# Fitting an antibody to a bacterial antitoxin

How does one antibody cover greasy helices, satisfy the exposed backbone of a loop and accommodate nearby charges, all at once? That is the problem posed by this site on a bacterial antitoxin Xre/MbcA/ParS-like toxin-binding domain-containing protein.

The target: MSIALKPNPLSDRSRVLSTAVVEAARRLGLGSTDLNAIIGTSQPSASRLLNGKYFIPEGSKTWELSAHFIRLYRSVSSLVGGNDELARSWLKSGNQAFDNRHPLEVVKRVDGLLHVCEYLDAHRARV

The starting antibody Fv: VH: QVQLQQSGPRLVRPSQTLSLTCAISGDSISKRGVAWSWIRQSPSRGLEWLGRTYPLMSGSNEYAVSVKSRITVNPDTSRNQFTLQLNSVTPEDTALYYCAREYRDGLPLYIDYWGQGTLVTVSS VL: QSALTQPASVSGSPGQSITISCTGTSSPVGNIATLTWYQQHPDKAPKVLLYYVTNRQSGVSSRFSGSKSGNTASLTISGLQAEDQADYHCSSGTIGTELVFGGGTKLTVL

A model of the two together, with the target as the first chain:
């Protein structure tokens, strides 16, 4: 007779964050290839996350990067009034603040993700 | 009422620097939510955006690729004005030059006030 | 040329409705989500009519309206009047990017 290990229940925060990541990625038009680079996971894990078959463990490095990714999405969404088409276009446009790199490519490194978040926050504070 | 009043020479020789000034009344150059820009217009190229300054974000000026190596836009907060300097001009730089206020509502920008225009001829 | 393409000219008779198109690309430059329309009478600076495709600037007649479909934004002028004879320019841009203009459209009112 085998004893199955009882899986630890997922925290409510893990489910809430994972759901927010999936929604943000879908609104920004991001597939597993882009998403895995942003939140620091494998492409197979990002694919499972997008299909509801994986949840980001609370306290992981993926969790911390995912929290910043959600901040990115919320900042961009606020600045475009919820216009997802404009958000996608802005992410894929050469931006002079990042040496004409696309913000989408900049955010694939942790220092770039934080830099773009700060850039957007500075533009929000100028109201 | 926001008004943008331009001044500067109308004739510039090739290889010299074109310099124009835009004086702002009815608004502050340090107003939040705006950028201050230069646009030019010619029959052959139509309207052509040249560059903008965000006066509260020092070092964050943005320029058109076509002129980036030759252009500087400088805010002058003490005089409530901003300037265009375009180096090494050629006859191709002959145009009607406008200063402008770009209103920023989040990410998008559009021009809500234009200066009166200055026709600058580059000729020997 | 420009990432925003406009017809060179359009014409109409007083009382008619006319439409001026501005077509962008699916690429980042020339995205029409921020598409803005300017009117320019001869020897005058442009003035903004519509911003963000559909929003009318304060003081602009309700005869001017905007729409988009796919990568094309449209400016519609209903009840055409003689004073509508002007050049019309579309533009788009965001923080961090150039402001891009279309080539302009000359509207002639017969």

All structures and binding effects here are computed, not measured. Residues are numbered sequentially along each chain, without an antibody numbering scheme. Each mutant is built on and compared with the current lead, initially the starting design.

## 1. Heavy-chain L107D

The L107D mutant's predicted engagement with the target fades. Heavy-chain Leu107 rests against target Leu79, Val80 and Trp90, with a backbone hydrogen bond to Leu79. Aspartate yields no reliable binding geometry, probably because burying a charge among these hydrophobic residues is costly.

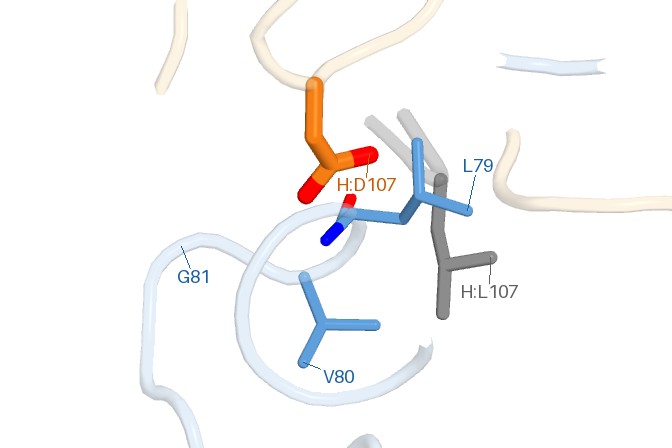
Heavy-chain L107D near target Leu79, Val80 and Gly81 (blue), with the old binder overlaid on the new pose, the old side chain gray and the new one orange. In every panel, a dashed line is a polar contact in that particular model; the discussion ignores those that don't recur across predictions.

## 2. Heavy-chain G106W + light-chain N31Y

Against the target, G106W + N31Y is expected to make a worse binder. Heavy-chain Gly106 grazes target Leu79, while light-chain Asn31 meets target Ser89. The mutant cannot be placed with confidence. Crowding is plausible, but either change could be responsible.

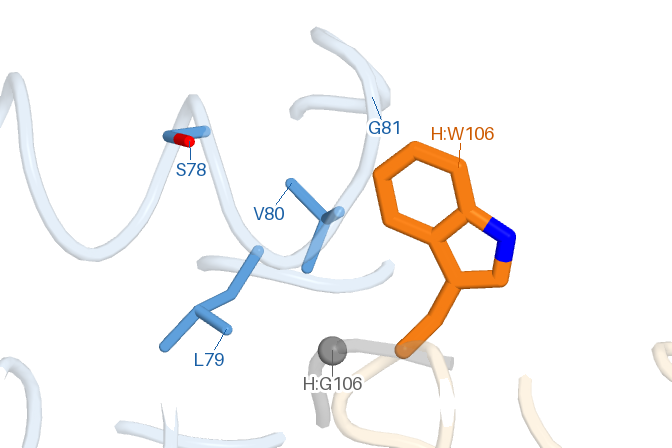
Heavy-chain G106W beside target Ser78, Leu79, Val80 and Gly81.

## 3. Light-chain T34A + T97S

The model suggests that T34A + T97S raises affinity, making this the current lead. Light-chain Thr97 only brushes target Ser93 and Gly94, whereas serine hydrogen-bonds to the Gly94 backbone. Meanwhile, target Leu86 loses packing from light-chain position 34 and heavy-chain Pro108. The new bond may outweigh that loss, though neither change can be credited alone.

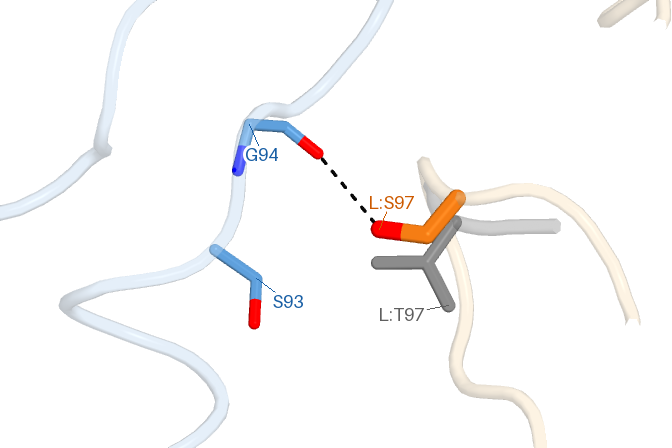
Light-chain T97S beside target Ser93 and Gly94.

## 4. Light-chain S97Q

If tested, S97Q is expected to come out about level with the current lead. Glutamine trades the hydrogen bond to target Gly94 for one to Ser93, and target Leu86 regains contact with heavy-chain Pro108 and light-chain Ala34. It looks like an even exchange, and serine stays.

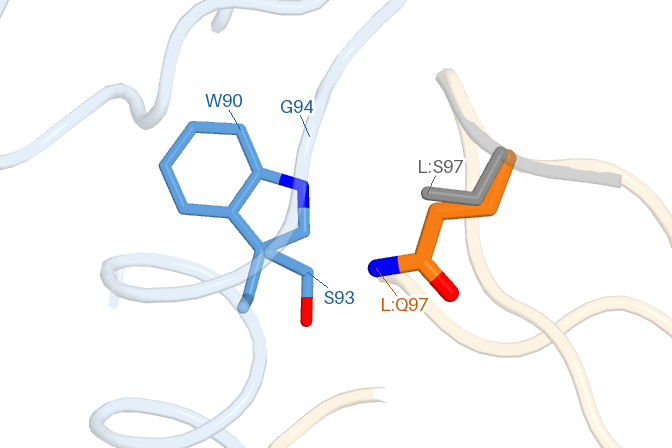
Light-chain S97Q with target Trp90, Ser93 and Gly94.

## 5. Light-chain G96A

With G96A, modelled engagement drops sharply. Light-chain Gly96 makes a backbone-to-backbone hydrogen bond with target Gln96, and adding just a methyl group leaves the complex uncertain. This close approach may need glycine's small size or its unusual backbone angles.

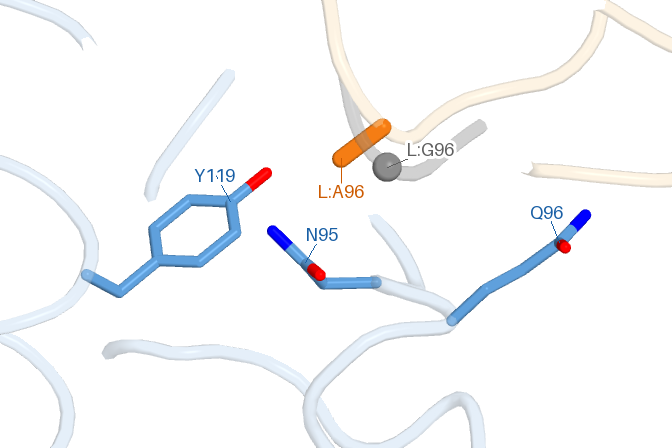
Light-chain G96A near target Asn95, Gln96 and Tyr119.

## 6. Light-chain G96T

G96T makes for a much worse predicted binder. The backbone pairing with target Gln96 again gives way to an unreliable structure. Threonine's hydroxyl offers no rescue, which suggests that the problem is geometry more than polarity.

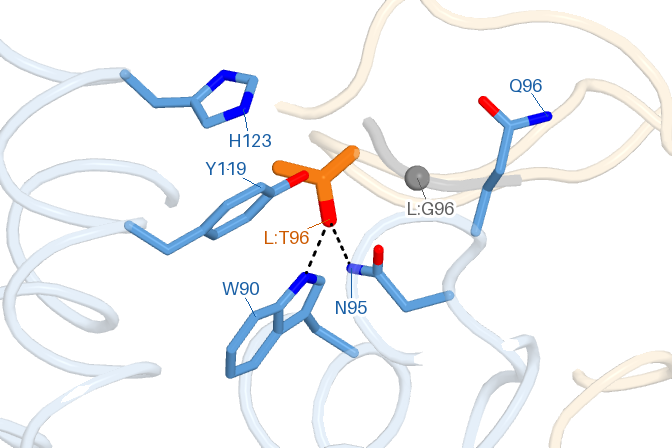
Light-chain G96T among target Trp90, Asn95, Gln96, Tyr119 and His123.

## 7. Light-chain S97Y

The model puts affinity far lower after S97Y. Where serine bonds to target Gly94, tyrosine lies against Trp90, Ser93, Gly94 and Asn95 and hydrogen-bonds to the Ser93 and Gly94 backbones.

These richer contacts do not explain the drop, but a neighboring loop offers a clue. Light-chain Ala33 leaves target Glu85 and Leu86, and light-chain Pro28 swaps target Lys92 for Ser89. The large ring may force an unfavorable shift.

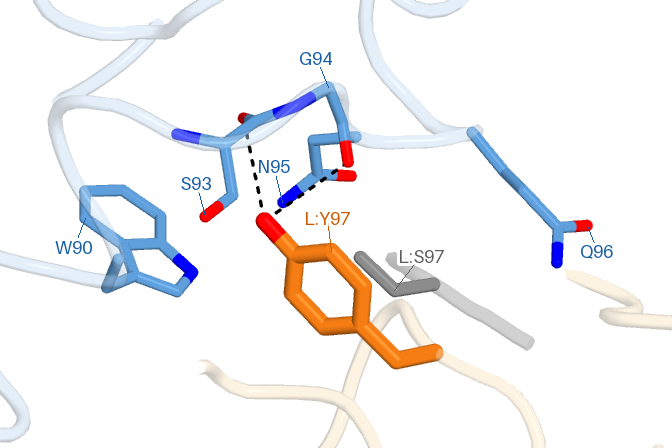
Light-chain S97Y with target Trp90 and Ser93 through Gln96.

## 8. Light-chain T94F

In a test, T94F is predicted to finish ahead of the current lead, which it now replaces. Light-chain Thr94 contacts target Trp90, while phenylalanine also reaches Leu86 and Ser89. An aromatic ring probably covers this largely hydrophobic helix face better than a short polar side chain does.

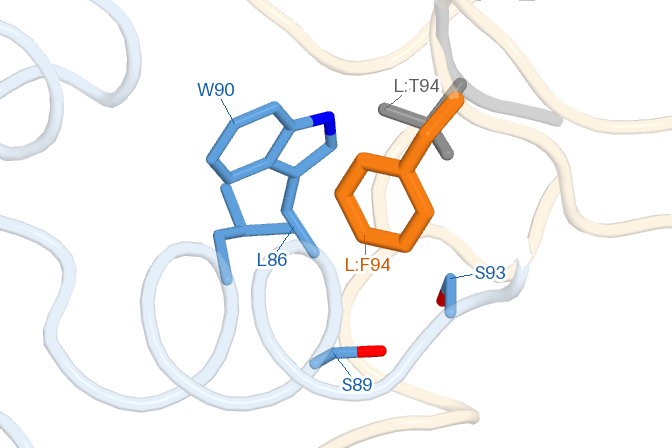
Light-chain T94F with target Leu86, Ser89, Trp90 and Ser93.

## 9. Heavy-chain M57Y + light-chain A34V

Computed engagement weakens with M57Y + A34V. Heavy-chain Met57 touches target His123 and Arg126, but tyrosine keeps only Arg126. Light-chain Val34 closes in on target Leu86 as light-chain Phe94 loses it, and light-chain Ile95 drops its backbone hydrogen bond to target Trp90. Either change could carry the cost.

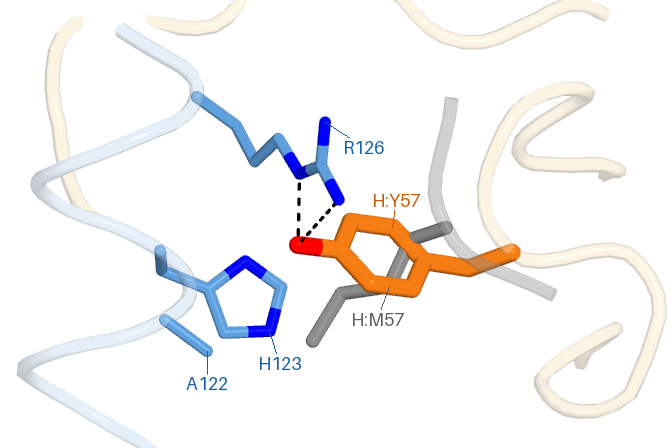
Heavy-chain M57Y near target Ala122, His123 and Arg126.

## 10. Light-chain A34V + G96Y

A34V + G96Y is predicted to give a far poorer binder. In the current lead, light-chain Ala34 skims target Leu86 and light-chain Gly96 pairs with target Gln96. The mutant has no trustworthy placement. Earlier results make the lost glycine the main suspect, though valine may contribute.

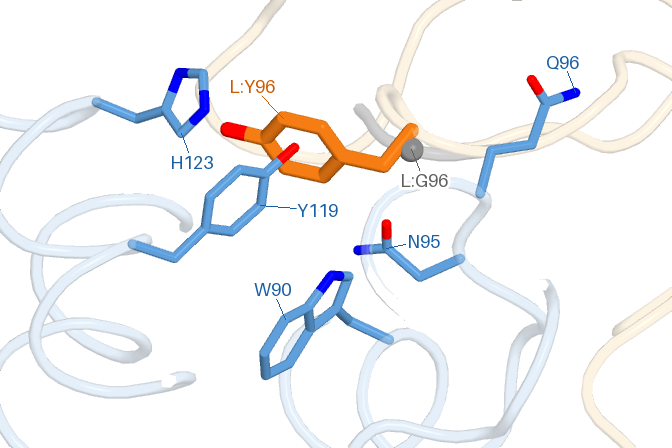
Light-chain G96Y among target Trp90, Asn95, Gln96, Tyr119 and His123.

## 11. Heavy-chain R104I

The model suggests that R104I leaves affinity higher than before, so it joins the current lead. Heavy-chain Arg104 hydrogen-bonds to target His123, whereas isoleucine only grazes His123 and Val127. Target His123 gains a hydrogen bond from the backbone of heavy-chain Gly106 and loses contact with heavy-chain Tyr54.

In the starting design, this arginine sits near target Arg126, so relief of charge repulsion may help alongside the new bond.

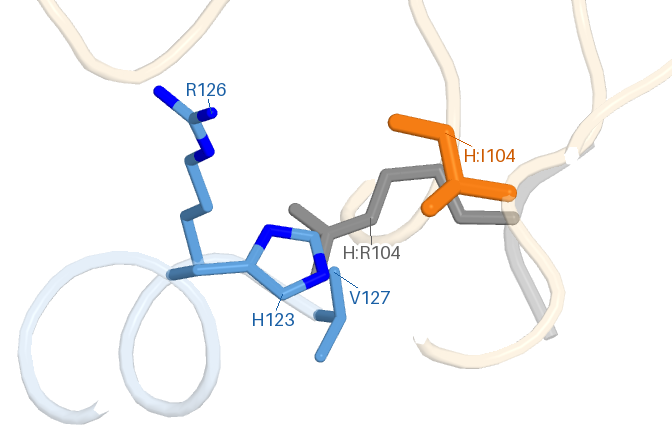
Heavy-chain R104I near target His123, Arg126 and Val127.

## 12. Heavy-chain A35F

If tested, A35F is expected to trail the current lead. Neither side chain touches the target consistently. However, heavy-chain Arg32 and Gly33 lose hydrogen bonds to the backbones of target Ala125 and Arg126, and heavy-chain Tyr54 parts from Arg126. The added bulk probably disturbs the surrounding loops.

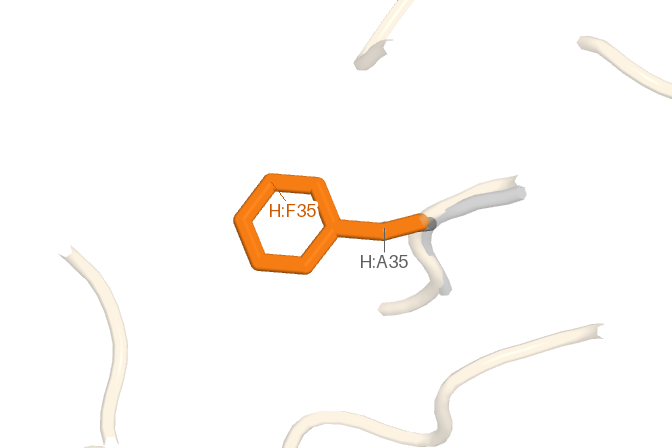
Heavy-chain A35F, with no target residue close enough to draw.

## 13. Light-chain A34S

The A34S mutant's predicted engagement remains about steady. Both side chains make only glancing contact with target Leu86, so a small residue seems sufficient. New contacts elsewhere, including a backbone hydrogen bond from heavy-chain Ile104 to target His123, bring no clear benefit. Alanine stays.

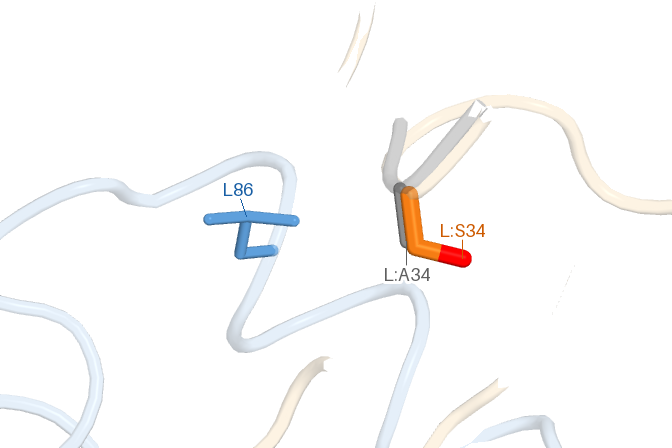
Light-chain A34S beside target Leu86.

## 14. Heavy-chain Y54L

Against the target, Y54L makes for a worse modelled binder. Heavy-chain Tyr54 leans on target Arg126, but leucine finds no lasting contact, and heavy-chain Gly33 loses its backbone bond to that arginine. A flat aromatic ring may support arginine better than a shorter, branched chain.

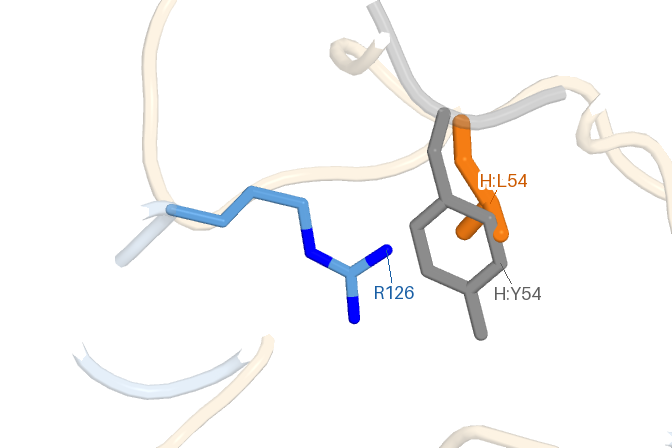
Heavy-chain Y54L beside target Arg126.

## 15. Light-chain I95S + G96L

Modelled affinity falls steeply with I95S + G96L. Light-chain Ile95 nestles against target Tyr119 and His123, next to the glycine that pairs with target Gln96. No dependable complex emerges once both are replaced. Losing glycine could suffice, so serine's effect is unknown.

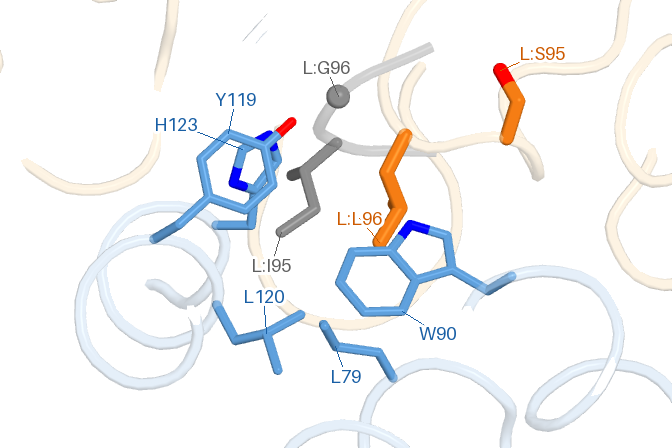
Light-chain I95S + G96L near target Leu79, Trp90, Tyr119, Leu120 and His123, with the old binder overlaid on the new pose.

## 16. Heavy-chain L56H

In a test, L56H is predicted to land far behind the current lead. Heavy-chain Leu56 lies against target Arg126, while histidine merely brushes target Ala122. Heavy-chain Gly33 and Tyr54 also release Arg126, and heavy-chain Arg32 moves its hydrogen bonding from target Ala125 to Asp121 and Arg124. Leucine appears to help hold the target's C-terminal end in place.

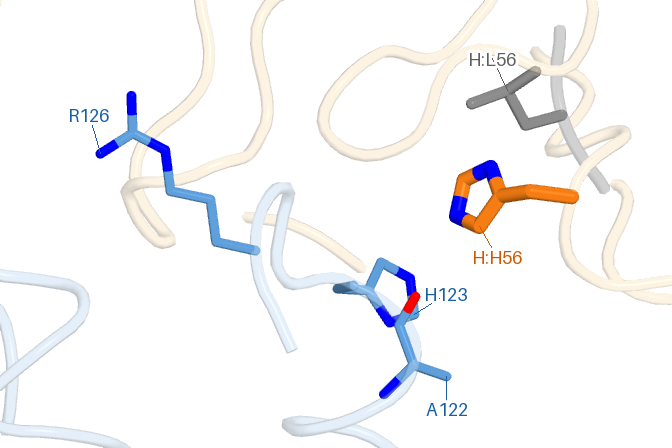
Heavy-chain L56H near target Ala122, His123 and Arg126.

## What this target wants

The best design is mutant 11, carrying light-chain T34A + T94F + T97S and heavy-chain R104I. It is predicted to bind far better than the start.

Its sequence: VH: QVQLQQSGPRLVRPSQTLSLTCAISGDSISKRGVAWSWIRQSPSRGLEWLGRTYPLMSGSNEYAVSVKSRITVNPDTSRNQFTLQLNSVTPEDTALYYCAREYIDGLPLYIDYWGQGTLVTVSS VL: QSALTQPASVSGSPGQSITISCTGTSSPVGNIAALTWYQQHPDKAPKVLLYYVTNRQSGVSSRFSGSKSGNTASLTISGLQAEDQADYHCSSGFIGSELVFGGGTKLTVL

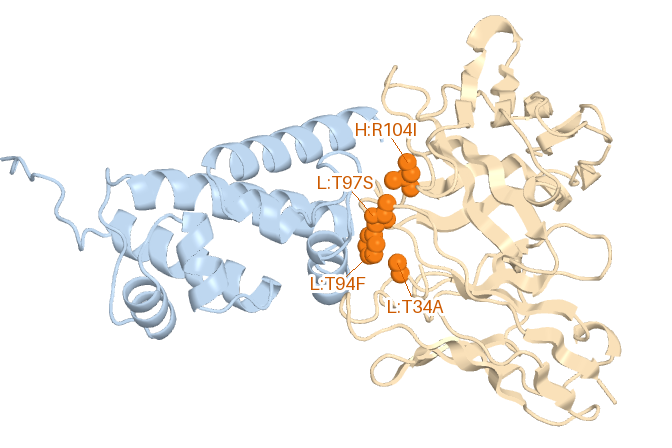
The final complex, with the target pale blue, the binder pale orange and side chains that differ from the start as orange spheres.

The predictions favor hydrophobic cover for the helices: heavy-chain Leu107 on target Val76, Leu79, Val80 and Trp90, and light-chain Phe94 on target Leu86, Ser89 and Trp90. Along the target's loop, they favor backbone hydrogen bonds, with glycine at light-chain 96 and a polar serine at 97, where glutamine does about as well.

Around target Arg126, they favor heavy-chain Tyr54 and Leu56, backbone pairing through heavy-chain Gly33, and neutral isoleucine over arginine at heavy-chain 104.

They argue against aspartate at heavy-chain 107, replacing light-chain Gly96, and large rings at light-chain 97 or heavy-chain 35. Extra bulk seems to pay when it covers hydrophobic surface without dislodging neighboring contacts.